# What does NUDT18 want from a nanobody?

The target is the zebrafish 8-oxo-dGDP phosphatase NUDT18: MDSQSSILEENLEKILRGEGLEFDSVAEQVDPVTLRKNVCYIVGAVIFNSKEEVLMVQEAKRECYGRWYLPAGRMEECESILEALQREVREEAGIDCQPITLLLVQEQGPRWVRFIFLAEETGGSLKTTAEADDESLQAHWWDRKSPLPLRAHDILSLIDAGLKYRRNPWFPVTQPVDFPCHVVCQRLFLTFISSRADADDRLWLLMSNNNTSHHPRLPIVVSFRTYISKAVSKLIEDCMPSSYISVHIRGILGVQHNGRIPGKTDGICFNTLVLLENTEEGAEIGSPPSLETDCYRWQEVTNQGLKAKIIERIKDGSVLPFQSL

The starting nanobody, numbered sequentially along its chain: QVQLQESGGGLVQAGGSLRLSCTTSGFTFSYYAFSWFRQAPGEEREFVGAISGSGGHTDYADSVKGRFTISRDNAKNTFYLQMNSLKTEDTAVYYCAKDIFGYSYGLTDSYFDYWGQGTQVTVSS

Computed backbone of the complex, before any changes:
Amino acid sequence: MDSQSSILEENLEKILRGEGLEFDSVAEQVDPVTLRKNVCYIVGAVIFNSKEEVLMVQEAKRECYGRWYLPAGRMEECESILEALQREVREEAGIDCQPITLLLVQEQGPRWVRFIFLAEETGGSLKTTAEADDESLQAHWWDRKSPLPLRAHDILSLIDAGLKYRRNPWFPVTQPVDFPCHVVCQRLFLTFISSRADADDRLWLLMSNNNTSHHPRLPIVVSFRTYISKAVSKLIEDCMPSSYISVHIRGILGVQHNGRIPGKTDGICFNTLVLLENTEEGAEIGSPPSLETDCYRWQEVTNQGLKAKIIERIKDGSVLPFQSL
Amino acid sequence: QVQLQESGGGLVQAGGSLRLSCTTSGFTFSYYAFSWFRQAPGEEREFVGAISGSGGHTDYADSVKGRFTISRDNAKNTFYLQMNSLKTEDTAVYYCAKDIFGYSYGLTDSYFDYWGQGTQVTVSS
Repeated sequence: MDSQSSILEENLEKILRGEGLEFDSVAEQVDPVTLRKNVCYIVGAVIFNSKEEVLMVQEAKRECYGRWYLPAGRMEECESILEALQREVREEAGIDCQPITLLLVQEQGPRWVRFIFLAEETGGSLKTTAEADDESLQAHWWDRKSPLPLRAHDILSLIDAGLKYRRNPWFPVTQPVDFPCHVVCQRLFLTFISSRADADDRLWLLMSNNNTSHHPRLPIVVSFRTYISKAVSKLIEDCMPSSYISVHIRGILGVQHNGRIPGKTDGICFNTLVLLENTEEGAEIGSPPSLETDCYRWQEVTNQGLKAKIIERIKDGSVLPFQSL
Repeated sequence: QVQLQESGGGLVQAGGSLRLSCTTSGFTFSYYAFSWFRQAPGEEREFVGAISGSGGHTDYADSVKGRFTISRDNAKNTFYLQMNSLKTEDTAVYYCAKDIFGYSYGLTDSYFDYWGQGTQVTVSS
């Protein structure tokens, strides 16, 4: 009992630090995803020089020929997300880079995911027109003010996010970690807070009630057929069907991916922070919502240090945002 | 029902001060970050400033740093924009917005799920 609680608390601390956990919590049979067959992962980089000019590449693709964009491209088989980023920046811009942090995760249905990074130049030389190929025509540092024909304007907010993080760094840093996963899924750090005017807040986590496990685990929801937000909402509707519950997906605590074995480890696990609120008018809520299944249970967080860390993340939220396109 | 409502706009002479309020309901105020945006006629909506759920983190657009201050009062479910040393270029409709992702840098309107209706601030010379 005490050793199980200690293991749980250690695992929660790892997730809060962005370290990740081995992926072993999916109870249902789901076929593995396969990169470039039924999922497509994109990496993109925001890189500044010492003048705060941003690295841009001139597109060689027919439909956007001569237009400018961030260095970006599709992940290949057997790559980590970070390896893909470094390869794409080298191929398109001639620049070596070191990733600093994720800035945003974007999704377009469960089959398309884009990872946007802040990174720093560590070497290489800008690609010139003499080196033009089917990856890109050339690369330049853009002062962000001069007219430049952009492929699309979606990158302007990403560049601004990168500048803000550079000037006031994101903490904790959020980078993908090397853990295998066979599906696109979310591990839910799903919280309920009982707030009382004259007492400390109480914090509850939703735990998976899997009898085949020796210790409690955070719930896993498979995102393969639905967006991040819809997958979470469906779990809530299935186990807590109440019109008084408001679901707030606060963001991503971490990203787990390995990619080493095509068709077996091509999945991604997002560690997702979720806040439930009870919107029942006039209710003094001291307990989390009732569960209509025995698949899950509420676990109160009684460790004061851990409780404080989780509540701080909720109130002051240094969490990786996501966007469903 | 989530609601945000701005108040405190009006006409003020250049160099003057004005305090905007955004009163909220329908959620636990202290769990969320909020931002102020503004939009002048014919222009795109512009970030003004942001405040975290605890109030421990604030951020401001360069154009307003040192002149504007964001604060919050959790007992009143209200946050404020104190605008000092106002300039004619500060003339705009000011909007408050609720951040989806706690403190998410406050850079674009896609990061916000609920908005107030706006309050007009006019700075005369």

Every structure and binding change here is a computational prediction, not an experimental observation.

## The CDR2 and CDR3 loops

What's the effect of the nanobody mutations H57Y/G106P on binding?

Prediction: Negative. In CDR2, tyrosine 57 rests against target D316 just as histidine did, so the larger ring finds no new partner. Position 106, in CDR3, has no stable contact as glycine or proline. Proline may restrict the loop unfavorably in this setting, but the contacts don't explain the loss. The starting design remains the current lead.

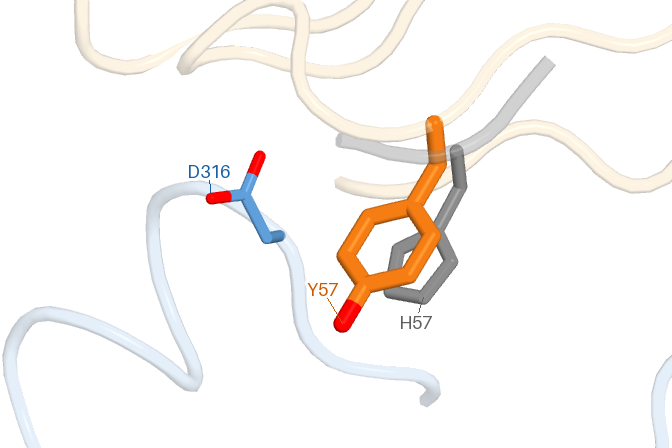
H57Y beside target D316, with the old side chain gray, the new one orange and the target blue. These views use one predicted model apiece and draw its polar contacts as dashes; the text counts only contacts that most of the models share.

Is H57Y/L107Y tolerated without loss of affinity?

Prediction: Yes, with affinity about unchanged. Binder Y57 again lies against target D316. In CDR3, leucine 107 touches target D160, A161 and K164, whereas tyrosine keeps only K164. Binder D59 loses its salt bridge to that lysine, while the backbone of binder G53 gains a hydrogen bond to target D316. These changes may cancel, and neither mutation is kept.

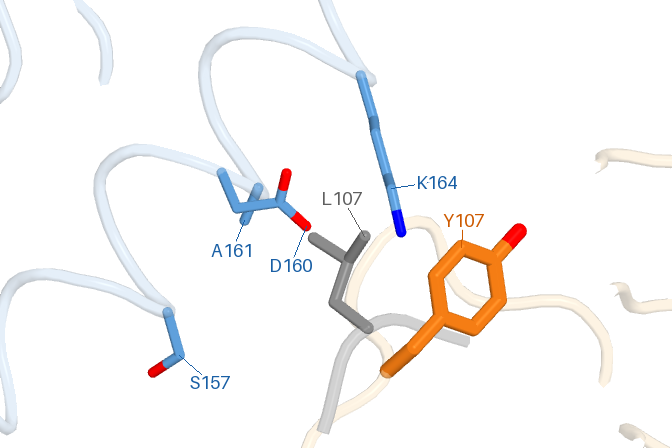
L107Y with target S157, D160, A161 and K164.

How's binding affected by H57Y/D99E?

Prediction: It isn't, really. Lengthening the acid at CDR3 position 99 preserves its charge and still gives it no lasting target contact, and binder Y57 behaves as before. Binder G53 gains the same hydrogen bond and binder F101 reaches target G251, without evident benefit. The current lead stands.

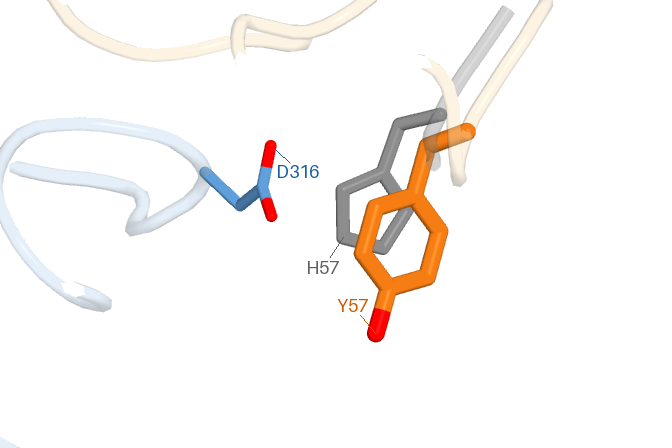
H57Y next to target D316.

Would you estimate that H57Y/Y111W improves, impairs or maintains binding?

Prediction: Likely impairs. Tryptophan at CDR3 position 111 keeps tyrosine's contact with target P321 and adds target L104, while binder Y57 stays on target D316. Extra hydrophobic contact often helps, so the contacts leave this loss unexplained. Both mutations are dropped.

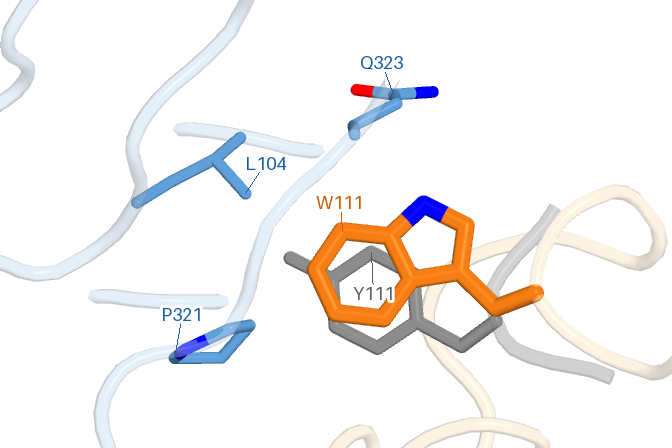
Y111W with target L104, P321 and Q323.

What does H57Y/G106D do to binding?

Prediction: Negative, and strongly so. The nanobody can no longer be placed reliably on the target, leaving no contacts to compare. Because H57Y also appears in neutral steps, suspicion falls on aspartate 106, whose charge or shape may not suit this part of CDR3. We stay with the starting design.

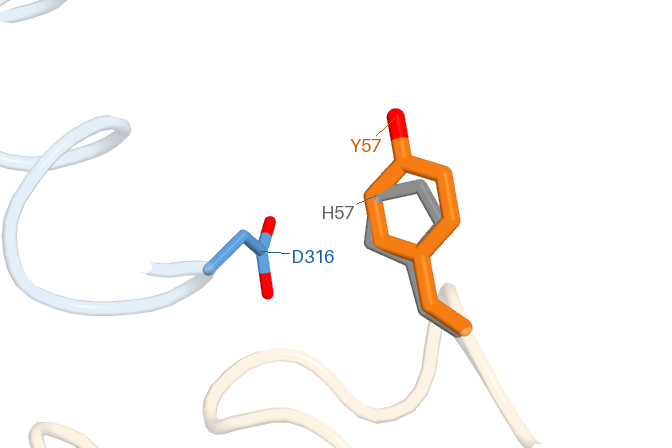
H57Y, drawn with target D316.

## Charged side chains across the loops

Is F27R/F34M/H57R/D109E/S110E tolerated without loss of affinity?

Prediction: Yes, and affinity even improves. Where histidine only leaned on target D316, arginine 57 forms a salt bridge with it, lies against target W170 and hydrogen-bonds to the backbone of target N168 and P169. Its long, positive side chain suits an acid surrounded by backbone carbonyls. Nearby, binder T58 gains a backbone hydrogen bond to target N168, and binder D59 switches its salt bridge from target K164 to R167.

In CDR1, position 27 trades a faint contact with target E277 for packing against target S195. Binder E110 only grazes the target, and M34 and E109 have no stable contact. H57R looks like the main contributor, though this step cannot isolate it. All five mutations enter the current lead.

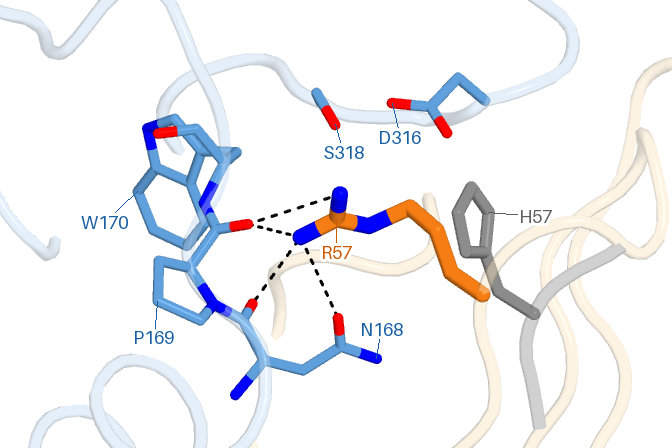
H57R among target N168, P169, W170, D316 and S318.

How's binding affected by R27F/G56R/Y105E?

Prediction: Negatively. In CDR2, arginine 56 pairs with target E312 and D316, where glycine had no partner. In CDR3, glutamate 105 pairs with target K164 but gives up tyrosine's packing against target P321 and its hydrogen bond to the target F322 backbone. Binder position 27 also leaves target S195, and binder T58 and Y103 lose their hydrogen bonds to target N168. The new salt bridges apparently cannot repay these losses, and nothing is kept.

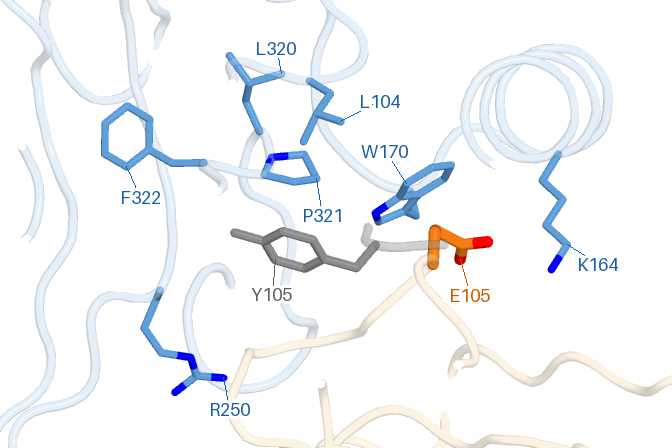
Y105E with target residues including K164, W170, P321 and F322.

Do you expect R27F/G56R/D59Y to improve, impair or maintain binding?

Prediction: Probably impairs, with some doubt. Binder R56 gains a salt bridge to target E312, while F27 has no stable contact. Tyrosine 59 rests on target K164 but, being uncharged, cannot replace aspartate's salt bridge to target R167, which binder D62 takes over. Binder Y103 again loses its hydrogen bond to target N168, possibly part of the cost. The current lead is unchanged.

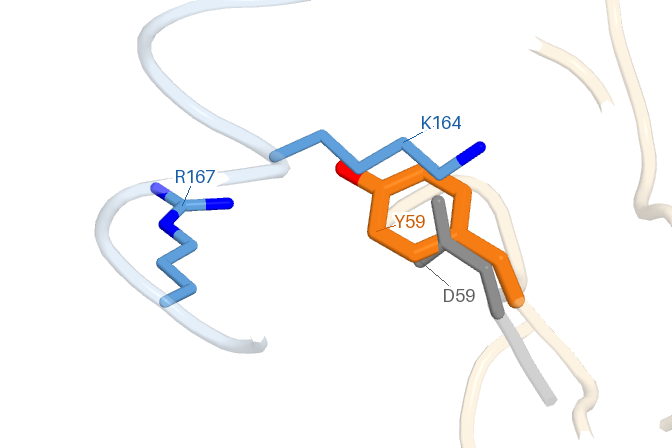
D59Y with target K164 and R167.

## Around target E277 and E312

What's the effect of R27F/T28K/K98R on binding?

Prediction: Positive. At the base of CDR3, lysine 98 had no stable partner, but arginine forms a salt bridge with target E277. The charge is the same, so arginine's reach and broad, forked tip may be what counts. In CDR1, position 28 exchanges threonine's hydrogen bond to target E277 for lysine's packing against target I193, and F27 merely brushes E277. The nanobody also shifts on the target, further complicating the credit. All three mutations carry forward.

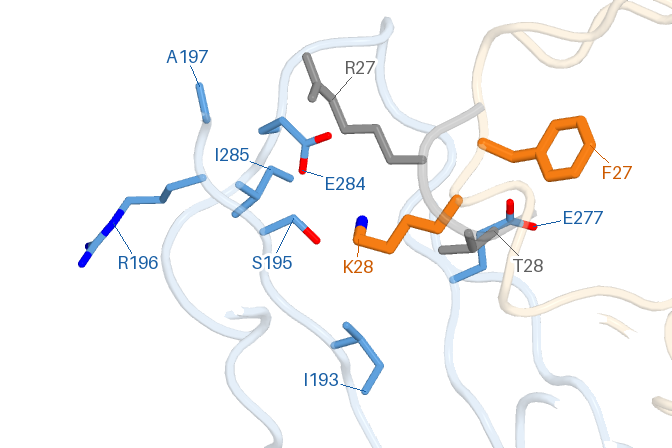
T28K and R27F with target residues including I193, S195 and E277.

Is A33S/G56R tolerated without loss of affinity?

Prediction: Yes, with affinity essentially unchanged. Binder R56 adds salt bridges to target E312 and D316, while CDR1 position 33 has no stable contact either way. Binder Y32 loses its hydrogen bond to target H248, and binder F101 leaves target F322, perhaps offsetting the gain. The pair is not adopted.

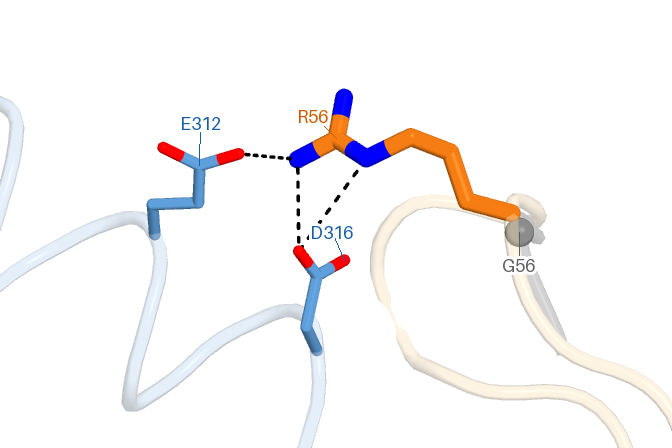
G56R with target E312 and D316.

How does binding respond to K28T/R98K/L107F?

Prediction: Very negatively. The reversions remove binder K28's packing against target I193 and binder R98's salt bridge to target E277. Binder position 107 only skims the target as either leucine or phenylalanine, so the reversions seem the likelier cause. The current lead holds.

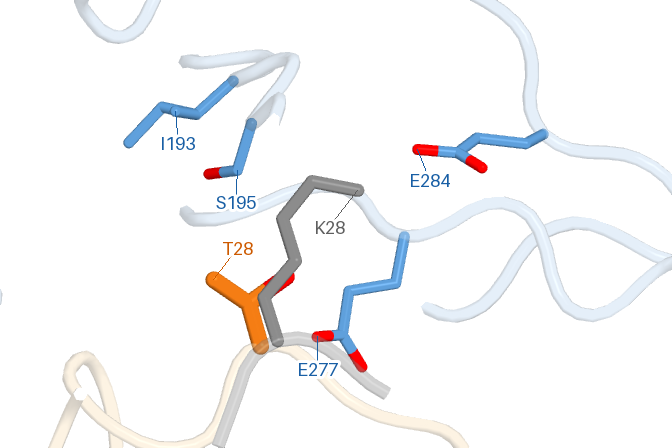
K28T with target I193, S195, E277 and E284.

Would you estimate that K28T/D59Y/R98K improves, impairs or maintains binding?

Prediction: Likely impairs, by a wide margin. The same packing and salt bridge disappear. Binder Y59 still touches target K164 but cannot pair with its charge, and binder I100 loses its contacts with target H248 and R250. Two large losses sharing K28T/R98K suggest that at least one of those positions matters greatly. None of these mutations is kept.

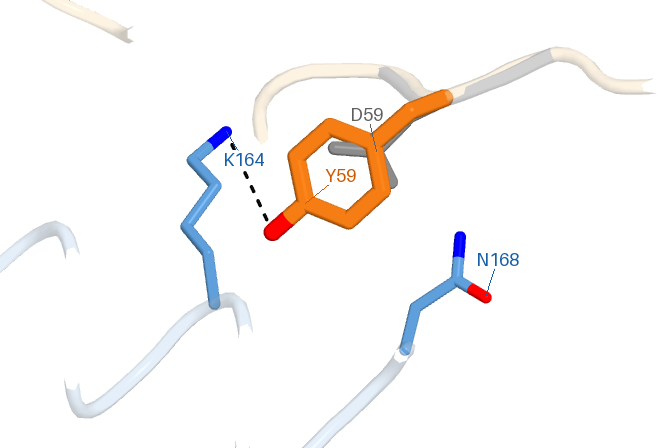
D59Y with target K164 and N168, the old binder laid onto the new pose.

## CDR3 and its neighboring loops

What's the effect of G56R/G106P on binding?

Prediction: Positive, though slightly. Binder R56 again bridges target E312 and D316, and proline 106 now rests against target L104, a hydrophobic contact that glycine lacked. Proline made no such contact in the first step, so its value may depend on the surrounding sequence and pose. Neither mutation is tested alone, and both join the current lead.

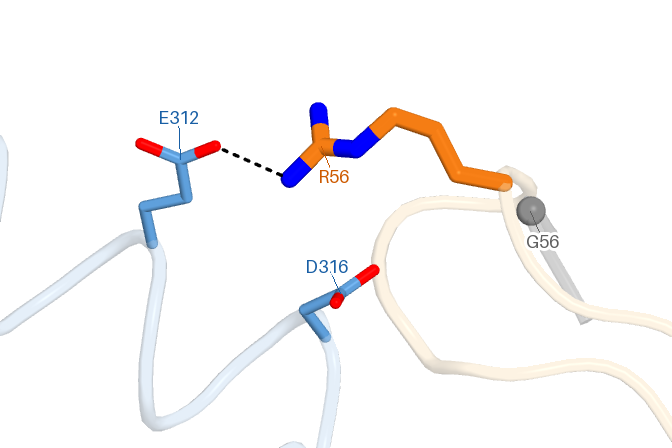
G56R alongside target E312 and D316.

Is S30K/R98K/P106G tolerated without loss of affinity?

Prediction: No, much affinity is lost. In CDR1, serine 30 hydrogen-bonds to target K315. Lysine gains a salt bridge to target D201 but sacrifices that bond and puts a positive charge beside K315. Binder position 106 lets go of target L104, and position 98 of target E277. R98K again accompanies a large loss, now with binder K28 retained, which strengthens the case for arginine without proving it. The current lead stays.

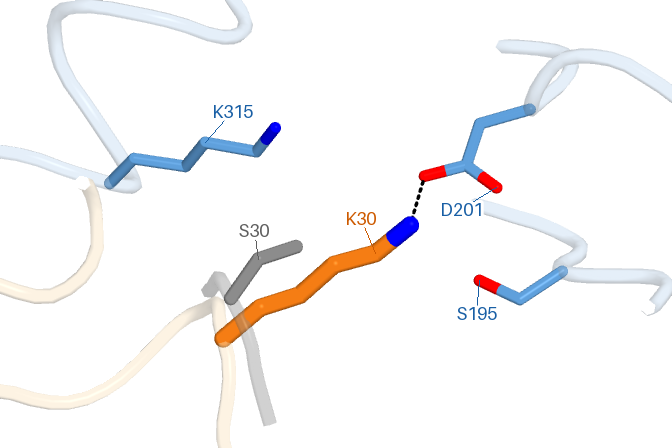
S30K with target S195, D201 and K315.

How's binding affected by A33S/E109D/E110S?

Prediction: Negatively, but only a little. None of these binder positions holds the target steadily before or after. Binder S54 stops packing against target K315, but the contacts offer no direct explanation. These mutations are left out.

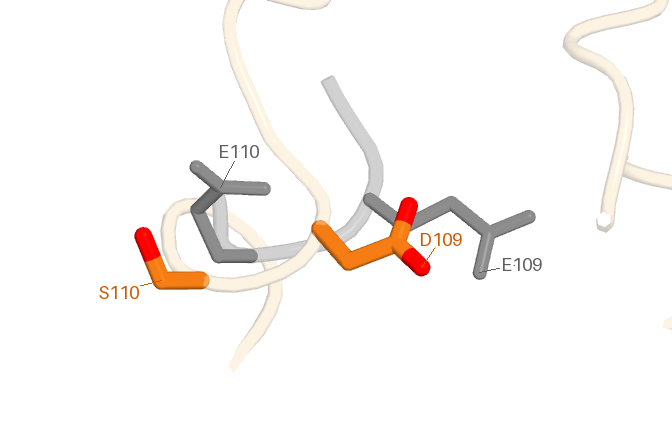
E109D and E110S, with no target residue close enough to draw.

## The whole interface

The best design carries T28K/F34M/G56R/H57R/K98R/G106P/D109E/S110E and is predicted to bind far better than the start, with a confidently modelled interface.

Its sequence: QVQLQESGGGLVQAGGSLRLSCTTSGFKFSYYAMSWFRQAPGEEREFVGAISGSGRRTDYADSVKGRFTISRDNAKNTFYLQMNSLKTEDTAVYYCARDIFGYSYPLTEEYFDYWGQGTQVTVSS

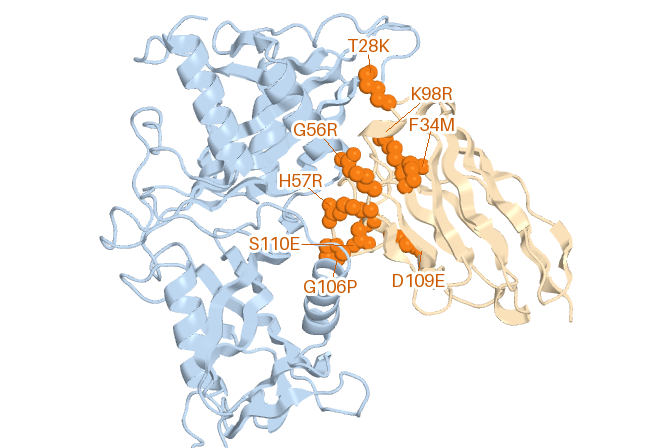
The final complex, with the target pale blue, the binder pale orange and side chains that differ from the start as orange spheres.

So what does this target want? The predictions chiefly favor arginines that reach its acids: binder R57 for target D316 and the nearby backbone, and binder R98 for target E277. Binder R56, facing target E312 and D316, and P106, on target L104, together add a little.

Around these, the favored design has binder K28 and Y31 against target I193, a small hydrogen-bonding serine at 30 beside target K315, and an acid at 59 for target R167. Its tyrosines combine packing with hydrogen bonds, Y32 at target H248, Y103 at target K164 and N168, and Y105 at target P321 and F322.

The predictions argue most against lysine at binder position 98 and aspartate at 106, and more tentatively against lysine at 30, tyrosine at 59, glutamate at 105 and tryptophan at 111, all tested only alongside other mutations. They favor adding a salt bridge when it spares the important contacts already in place.